Fitting an antibody to a charged and oily site on arsenate reductase

How can one binder satisfy positive charges, negative charges and oily side chains that all crowd into the same site? That is the problem posed by this arsenate reductase (glutaredoxin) from the FCB group. Its charged groups need water or a polar partner, while its nonpolar patch needs a matching shape.

The target sequence is: MIKIYHNSRCGKSRECLAFLEDSGKEFEVIKYLENVPTLNELKSIIEKLNIKPIELVRQKEKIWIENFKNKTMSEDEIIQAMISSPILIERPIIVNGNKAVIARPLENALTIL

The starting antibody Fv, made of VH and VL, is: VH: EVQLQQSGAELARPGASVKLSCKASGYTFTSYVMQWVKQRPGQGLEWIGAIIPGFGITRYIQNFKGKATLTADKSSSTAYMQLSSLASEDSAVYYCARRDSRSESVYLDYWGQGTSVTVSS VL: DIVMTQSPASLSMAIGEKVTIRCITSTDDDLTINWYQQKPGEPPKLLISETSTRVPGVPSRFSSSGYGTDFVFTIENMLSEDVADYYCLQNDLLPGTFGGGTKLEIK

Predicted starting complex, target first:
Amino acid sequence: MIKIYHNSRCGKSRECLAFLEDSGKEFEVIKYLENVPTLNELKSIIEKLNIKPIELVRQKEKIWIENFKNKTMSEDEIIQAMISSPILIERPIIVNGNKAVIARPLENALTIL
Amino acid sequence: EVQLQQSGAELARPGASVKLSCKASGYTFTSYVMQWVKQRPGQGLEWIGAIIPGFGITRYIQNFKGKATLTADKSSSTAYMQLSSLASEDSAVYYCARRDSRSESVYLDYWGQGTSVTVSS
Amino acid sequence: DIVMTQSPASLSMAIGEKVTIRCITSTDDDLTINWYQQKPGEPPKLLISETSTRVPGVPSRFSSSGYGTDFVFTIENMLSEDVADYYCLQNDLLPGTFGGGTKLEIK
Repeated sequence: MIKIYHNSRCGKSRECLAFLEDSGKEFEVIKYLENVPTLNELKSIIEKLNIKPIELVRQKEKIWIENFKNKTMSEDEIIQAMISSPILIERPIIVNGNKAVIARPLENALTIL
Repeated sequence: EVQLQQSGAELARPGASVKLSCKASGYTFTSYVMQWVKQRPGQGLEWIGAIIPGFGITRYIQNFKGKATLTADKSSSTAYMQLSSLASEDSAVYYCARRDSRSESVYLDYWGQGTSVTVSS
Repeated sequence: DIVMTQSPASLSMAIGEKVTIRCITSTDDDLTINWYQQKPGEPPKLLISETSTRVPGVPSRFSSSGYGTDFVFTIENMLSEDVADYYCLQNDLLPGTFGGGTKLEIK
């Protein structure tokens, strides 16, 4: 039921995973850099997050700055950029049923669990 | 408005234990991490530990494992810290503080007023 | 535990001079740093959150920046009311850690 979109090289993602492990709740780990979300999956996540696609983008990443910064992009083009370069996806993302948060900080996840 | 009200000063003998309290109001207690900080007279700030009150999950700085025990009571919105095996170096002011929440519109930092613990033989 | 190395431990400055305090983290975990001011007999007061965001009401002469492991706090044009102890804090990741502090005095 609960899903964590996880990057093990991210401290906040590791903190959130450790919390879920200690919580006793059942959850699934999605290593989104290896198992990239489909277009529909990422759209669904963004809808549950109730944000604009640009708010999910890690805009300080070199790939974003070099290839996408300063371009006029539709929301679909922004979503496609994240699918093509999944390092651009902000993490960790916690999904619980119809609700989702970006757990930066961990407190965000406490509101949906 | 958010308030953290800490319990009163403690005077204790070496080897005893004390339990400090921090009552939260003005926000959803279970939605935020509560932290504890130590400051000895004339010394710097030392982070002790934190509790996630809704789950009872704790995290401690290594030096305070075994010294501090954090608990929380959701029904009273109160966090607690027990200090065990008190020694003179435990004489300090102890603060509770709610972890700063990232919000684009509000960055609020809330500290209790501090509780003085004096350990004397 | 993440170690926060803060320097200098003490600093004597004349009014109007620029104050620089540094904080180095032991890991590059995409951390943000908070900066606190503490005057004698008072609890710490947050000046800067998330590395560079001044808390409302904090004068613009206070600033901070940094990336990776290297963070800098600056007071432009020191005033007598800026005499205090200053601390960096990381608490993005638990457990949190303070830097060792910097005592700022008037020369």

Every structure here is a model, and every effect on binding is a computed judgment of the modelled interface, not a measurement. Numbering runs sequentially along each chain. Binder residues carry VH or VL, and the others belong to the target.

At the start, VH CDR-H2 covers target F19 and L110, VH R99 pairs with target E15 and E107, and acidic VL residues meet target K12, R14 and R104. Each design is compared with the baseline, the best so far.

What is the net effect on binding of swapping V to K at position 33 of VH?

Prediction: a large net loss. VH V33, in CDR-H1, rests against target E107 and hydrogen-bonds to it through the backbone. Lysine might seem a natural partner for glutamate, but the model can no longer place the binder reliably. The spot probably suits a nonpolar side chain better than a flexible, charged one.

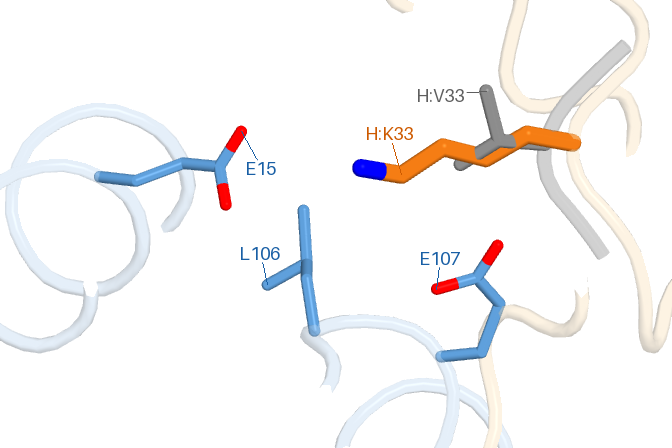
VH V to K at position 33, laid onto the earlier pose near target E15, L106 and E107, with the old side chain gray, the new one orange and target residues blue. Throughout, dashed lines are the polar contacts of just the one model drawn; the text follows the consensus of the predictions, so the two can differ.

Keep, cut or indifferent: in VH, S to R at position 31, I to K at position 57 and R to E at position 102?

Prediction: cut; binding worsens. VH position 31 only grazes the target either way. VH K57 holds on to target F19 but loses the isoleucine's contacts with D22 and S23, while VH E102 gives up target P105. Reduced nonpolar coverage may matter, though the swaps cannot be judged separately.

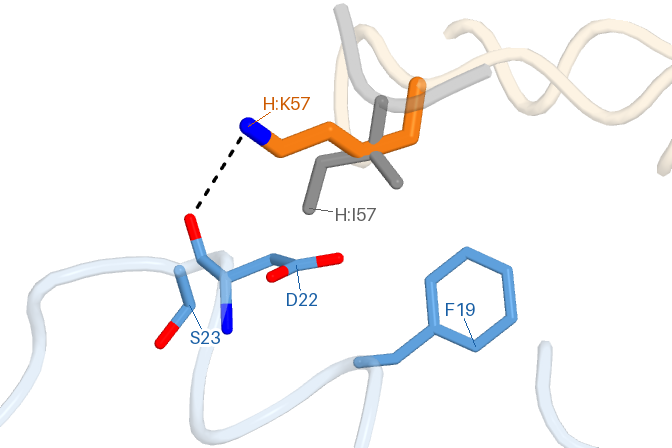
VH I to K at position 57, with target F19, D22 and S23.

Would swapping G to A at position 54, S to T at position 101 and R to T at position 102, all in VH, strengthen the grip?

Prediction: yes, it strengthens binding. In CDR-H3, VH T101 settles against target P105 and E107, where serine had no lasting contact. VH T102 loses target P105 but removes a positive charge from beside K12, and VH A54 stays clear of the target. Both the new packing and the eased repulsion could help. All three swaps enter the baseline.

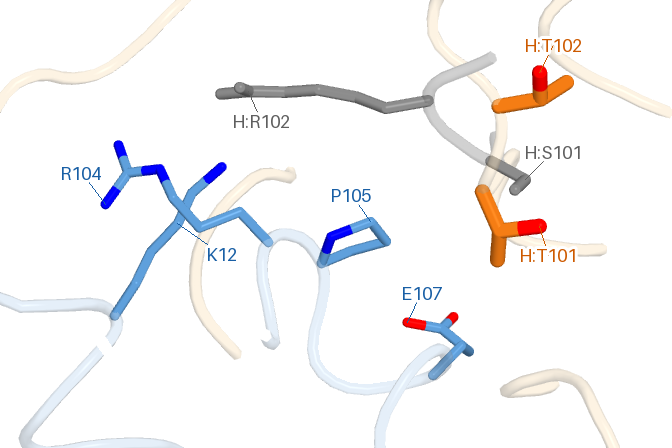
VH R to T at position 102 and S to T at position 101, with target K12, R104, P105 and E107.

How does binding change overall with F to G at position 55 of VH?

Prediction: a large net loss. The ring of VH F55, in CDR-H2, lies across target F19, S23, K25 and L110. Glycine has no side chain to cover them, and no dependable pose emerges. The ring appears to anchor the binder on the oily patch.

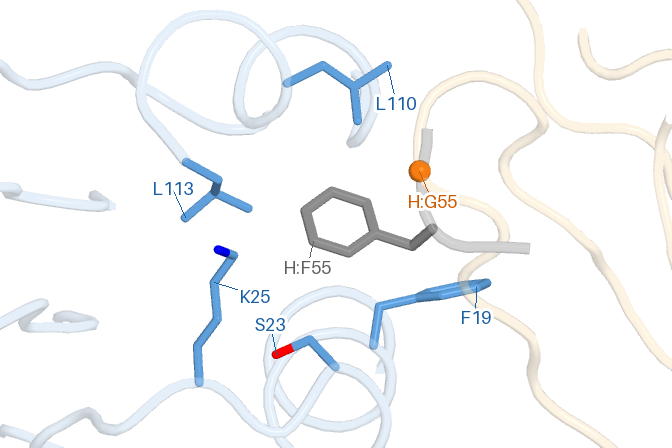
VH F to G at position 55, with target F19, S23, K25, L110 and L113.

What is the call on D to K at position 30 of VL: keep, cut or indifferent?

Prediction: cut; binding worsens. VL D30, in CDR-L1, forms a salt bridge with target R104, whereas lysine finds no steady partner. The backbone hydrogen bond from VH V33 to target E107 also goes. A positive charge is probably unwelcome beside this arginine.

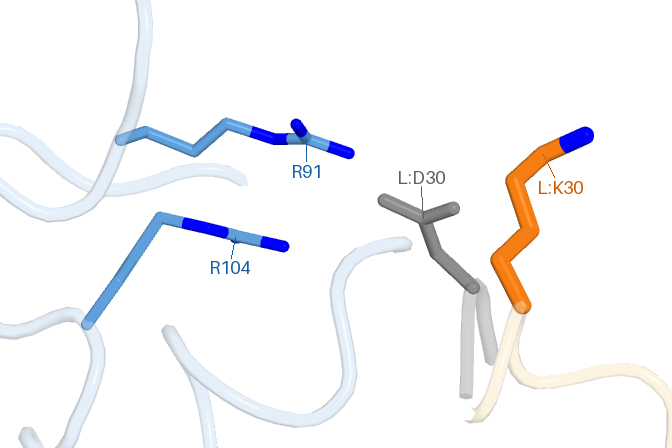
VL D to K at position 30, with target R91 and R104.

Would I to W at position 52 of VH tighten the hold?

Prediction: no, it weakens the grip. VH I52 nestles against target F19 and L110. Tryptophan keeps F19 and reaches E15 and L106, but leaves L110. Shape seems to count for more here than extra nonpolar bulk.

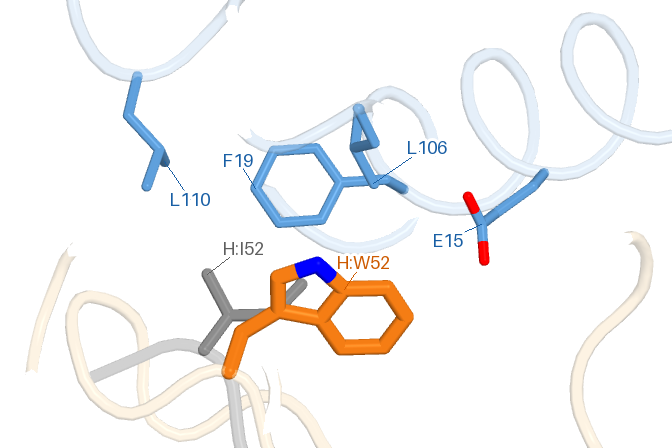
VH I to W at position 52, with target E15, F19, L106 and L110.

What is the net effect of T to R at position 101 of VH, together with D to S at position 30 and D to I at position 92 of VL?

Prediction: a net loss in binding. VH R101 keeps the threonine's contacts and adds a hydrogen bond to target N108, and VH E104 gains a salt bridge with target R104. However, VL S30 and VL I92 surrender their salt bridges to target R104 and K12, and VL L93 slips off K12 and E15. The VL losses may outweigh the VH gains.

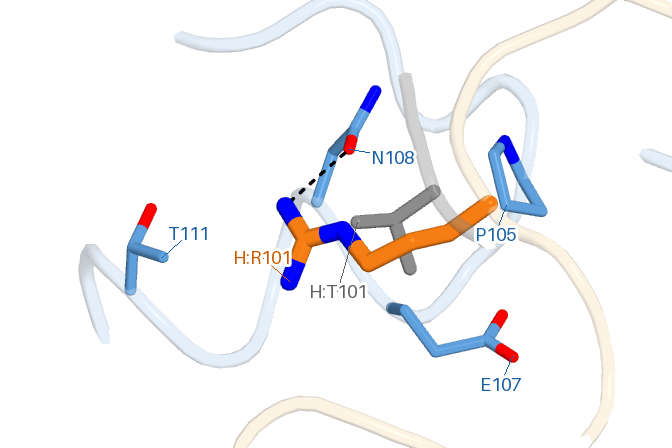
VH T to R at position 101, with target P105, E107, N108 and T111.

Keep, cut or indifferent: V to I at position 33 and D to N at position 100, both in VH?

Prediction: keep; binding improves. VH I33 still leans on target E107, although the backbone hydrogen bond is gone, and VH position 100 has no steady contact before or after. The contacts do not explain the gain, but isoleucine's extra carbon may fill the space better. Both swaps join the baseline.

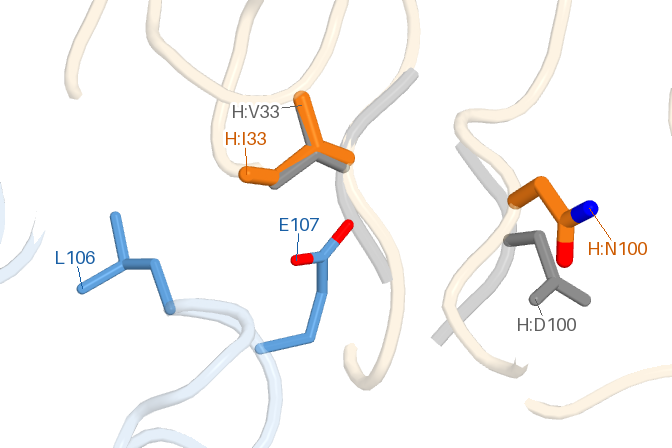
VH V to I at position 33 and D to N at position 100, with target L106 and E107.

Would S to G at position 103 of VH strengthen the grip?

Prediction: yes, it strengthens binding. The serine has no lasting target contact, and the glycine merely brushes R104 and P105. Next door, VH E104 now lies against target R104, while VL D92 loses its salt bridge to target K12. Glycine allows backbone angles that other residues resist, so it may let CDR-H3 seat better. This swap is carried forward.

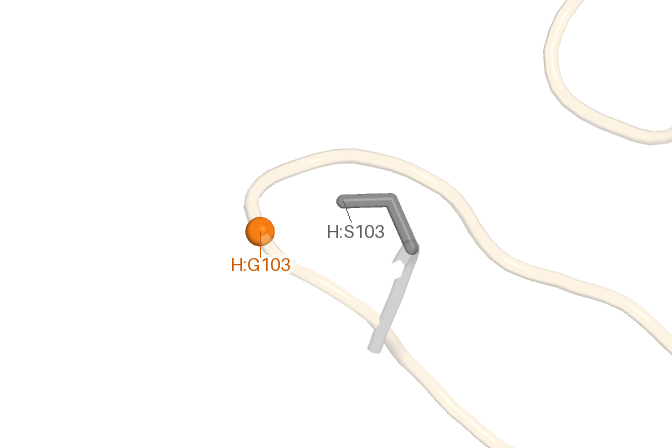
VH S to G at position 103, with the old binder laid onto the new pose and no target residue near enough to draw.

What does L to K at position 94 of VL do to binding overall?

Prediction: a large net loss. VL L94, in CDR-L3, hydrogen-bonds to target E15 through its backbone. Lysine touches E15 but loses that bond and forms no salt bridge, although VH R99 regains one there. VH F55 leaves target F19, VL D29 leaves R14 and VL D92 leaves K12, suggesting that the whole interface shifts.

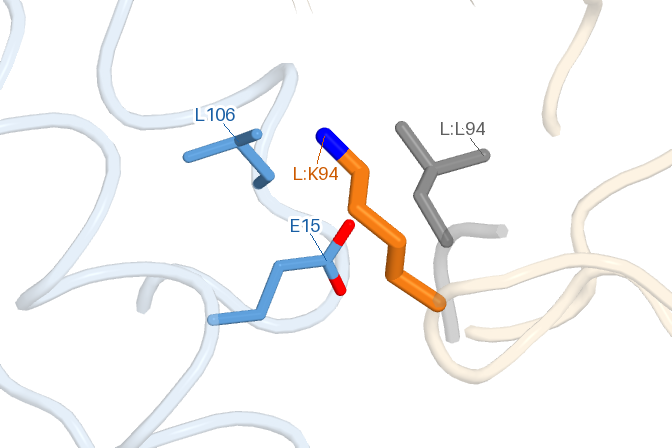
VL L to K at position 94, with target E15 and L106.

What is the call on I to L at position 52 with G to S at position 103, both in VH?

Prediction: cut; binding worsens sharply. VH L52 touches target F19 and L110 just as isoleucine does. With serine back, VH E104 no longer lies against target R104, and VH F55 trades target L113 for K25. VL D30 regains its salt bridge with target R104, to no avail. Losing the helpful glycine probably contributes, and leucine's different branching may add to the cost.

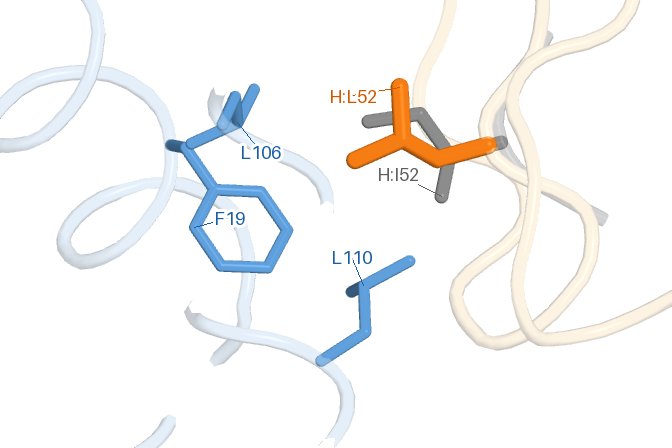
VH I to L at position 52, with target F19, L106 and L110.

Would F to P at position 55, R to Y at position 99 and G to L at position 103, all in VH, improve the hold?

Prediction: no, it greatly weakens the grip. The model finds no trustworthy arrangement. The swaps remove the ring covering target F19 and L110, the salt bridge to E107 and the flexible glycine. Any could be responsible, and losing the ring was already costly on its own.

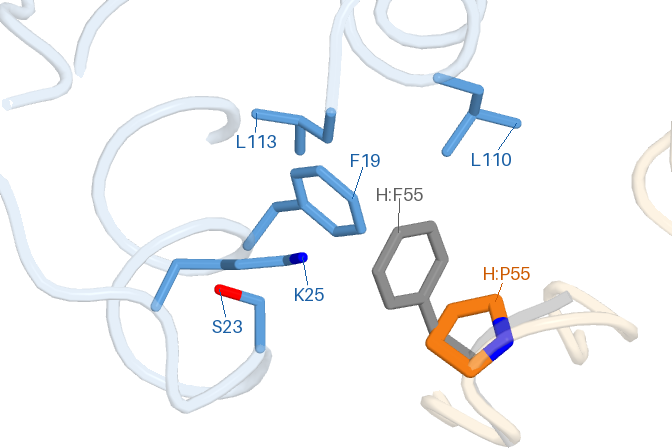
VH F to P at position 55, laid onto the earlier pose, with target F19, S23, K25, L110 and L113.

What is the net effect of D to E at position 30 of VL?

Prediction: essentially no net effect. In this baseline VL D30 only skims target R104. The longer glutamate forms salt bridges with target R58, R91 and R104, but also approaches the like charge of E61. Repulsion and the cost of shedding water may cancel the gains. The baseline keeps aspartate.

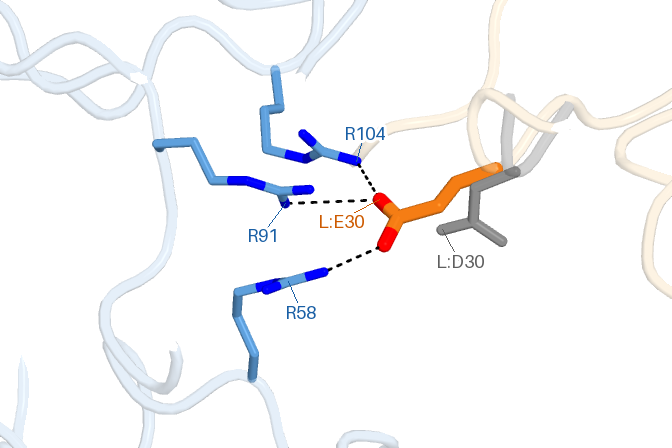
VL D to E at position 30, with target R58, R91 and R104.

Keep, cut or indifferent: I to F at position 33 and E to F at position 104, both in VH?

Prediction: indifferent; binding is about flat. VH F33 touches target L106 as well as E107. VH F104 lies against target E90 and R104, giving up the salt bridge to R104 but ending the repulsion with E90. VL D92 regains its bridge to target K12, while VL D29 loses its bridge to R14. These trades seem to balance, and the baseline stands.

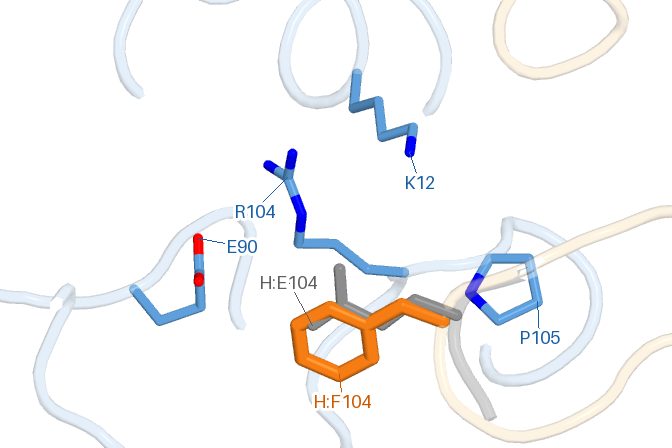
VH E to F at position 104, with target K12, E90, R104 and P105.

Would I to L at position 52 and R to Q at position 99 of VH, with D to K at position 29 of VL, strengthen the grip?

Prediction: no, it weakens the grip severely. No convincing pose remains. VH Q99 lacks the charge that paired with target E107, VL K29 puts a positive charge where aspartate met target R14, and VH L52 alters the shape facing F19 and L110. The charge changes are plausible causes, but none of the swaps is isolated.

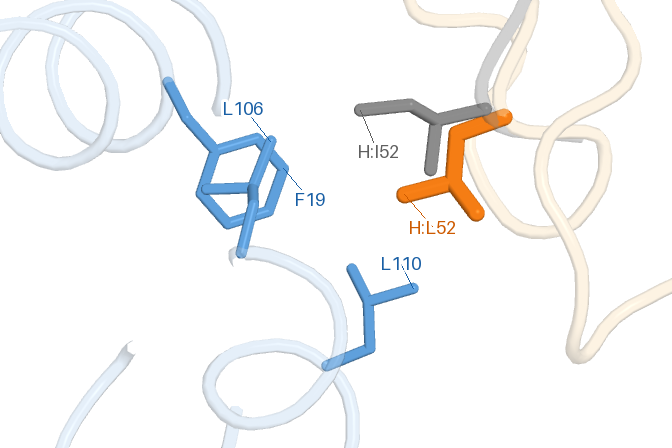
VH I to L at position 52, laid onto the earlier pose, with target F19, L106 and L110.

How does binding change overall with I to V at position 33 of VH?

Prediction: a net loss. Both residues rest against target E107, so the contacts alone do not explain it. This single reversal does show that the model prefers isoleucine, perhaps for its fuller fit, and suggests it contributed when it arrived alongside VH N100.

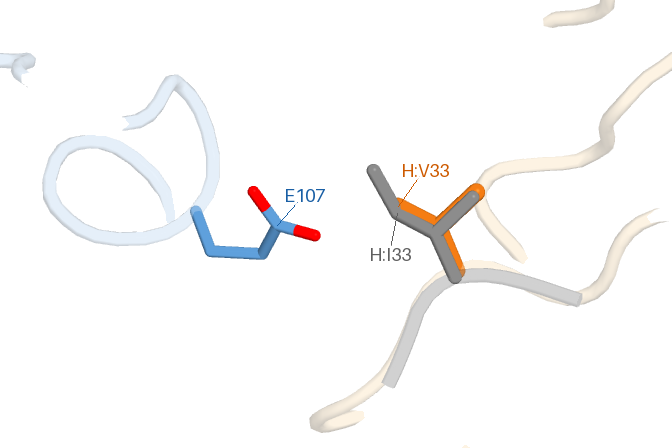
VH I to V at position 33, with target E107.

The best design overall carries VH I33, A54, N100, T101, T102 and G103, with VL unchanged. It is predicted to bind far better than the start, with a confidently modelled interface.

Its sequence is: VH: EVQLQQSGAELARPGASVKLSCKASGYTFTSYIMQWVKQRPGQGLEWIGAIIPAFGITRYIQNFKGKATLTADKSSSTAYMQLSSLASEDSAVYYCARRNTTGESVYLDYWGQGTSVTVSS VL: DIVMTQSPASLSMAIGEKVTIRCITSTDDDLTINWYQQKPGEPPKLLISETSTRVPGVPSRFSSSGYGTDFVFTIENMLSEDVADYYCLQNDLLPGTFGGGTKLEIK

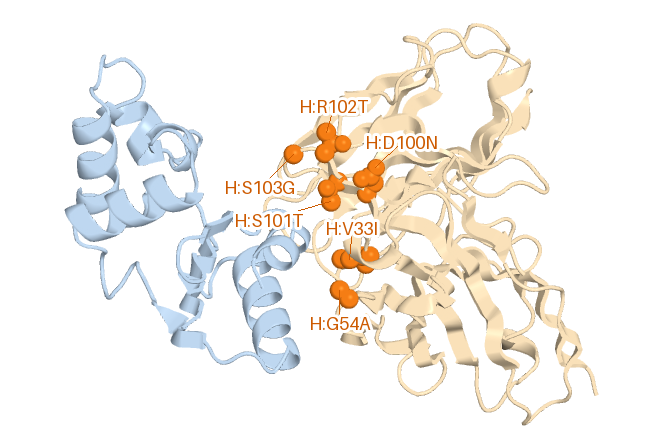
The whole final complex, with the target pale blue, the binder pale orange and side chains that differ from the start as orange spheres.

So what does this target want? The predictions favor well-shaped nonpolar cover for target F19 and L110: an aromatic ring at VH 55 and isoleucine at VH 52, with VH I57 alongside. Near target P105 and E107, they favor isoleucine over valine at VH 33 and a flexible glycine at VH 103. Threonines at VH 101 and 102 also feature, though they are supported only as part of a group.

Around this core, the favored design pairs VH R99 with target E107, VH R59 with D22, VH E104 with R104 and VL D29 with R14, and keeps the backbone of VL L94 bonded to target E15. Either acid serves at VL 30. The predictions argue against stripping the ring from VH 55, tryptophan at VH 52, and lysine at VH 33, VL 30 or VL 94. A nearby opposite charge, or an added salt bridge, does not by itself promise better predicted binding.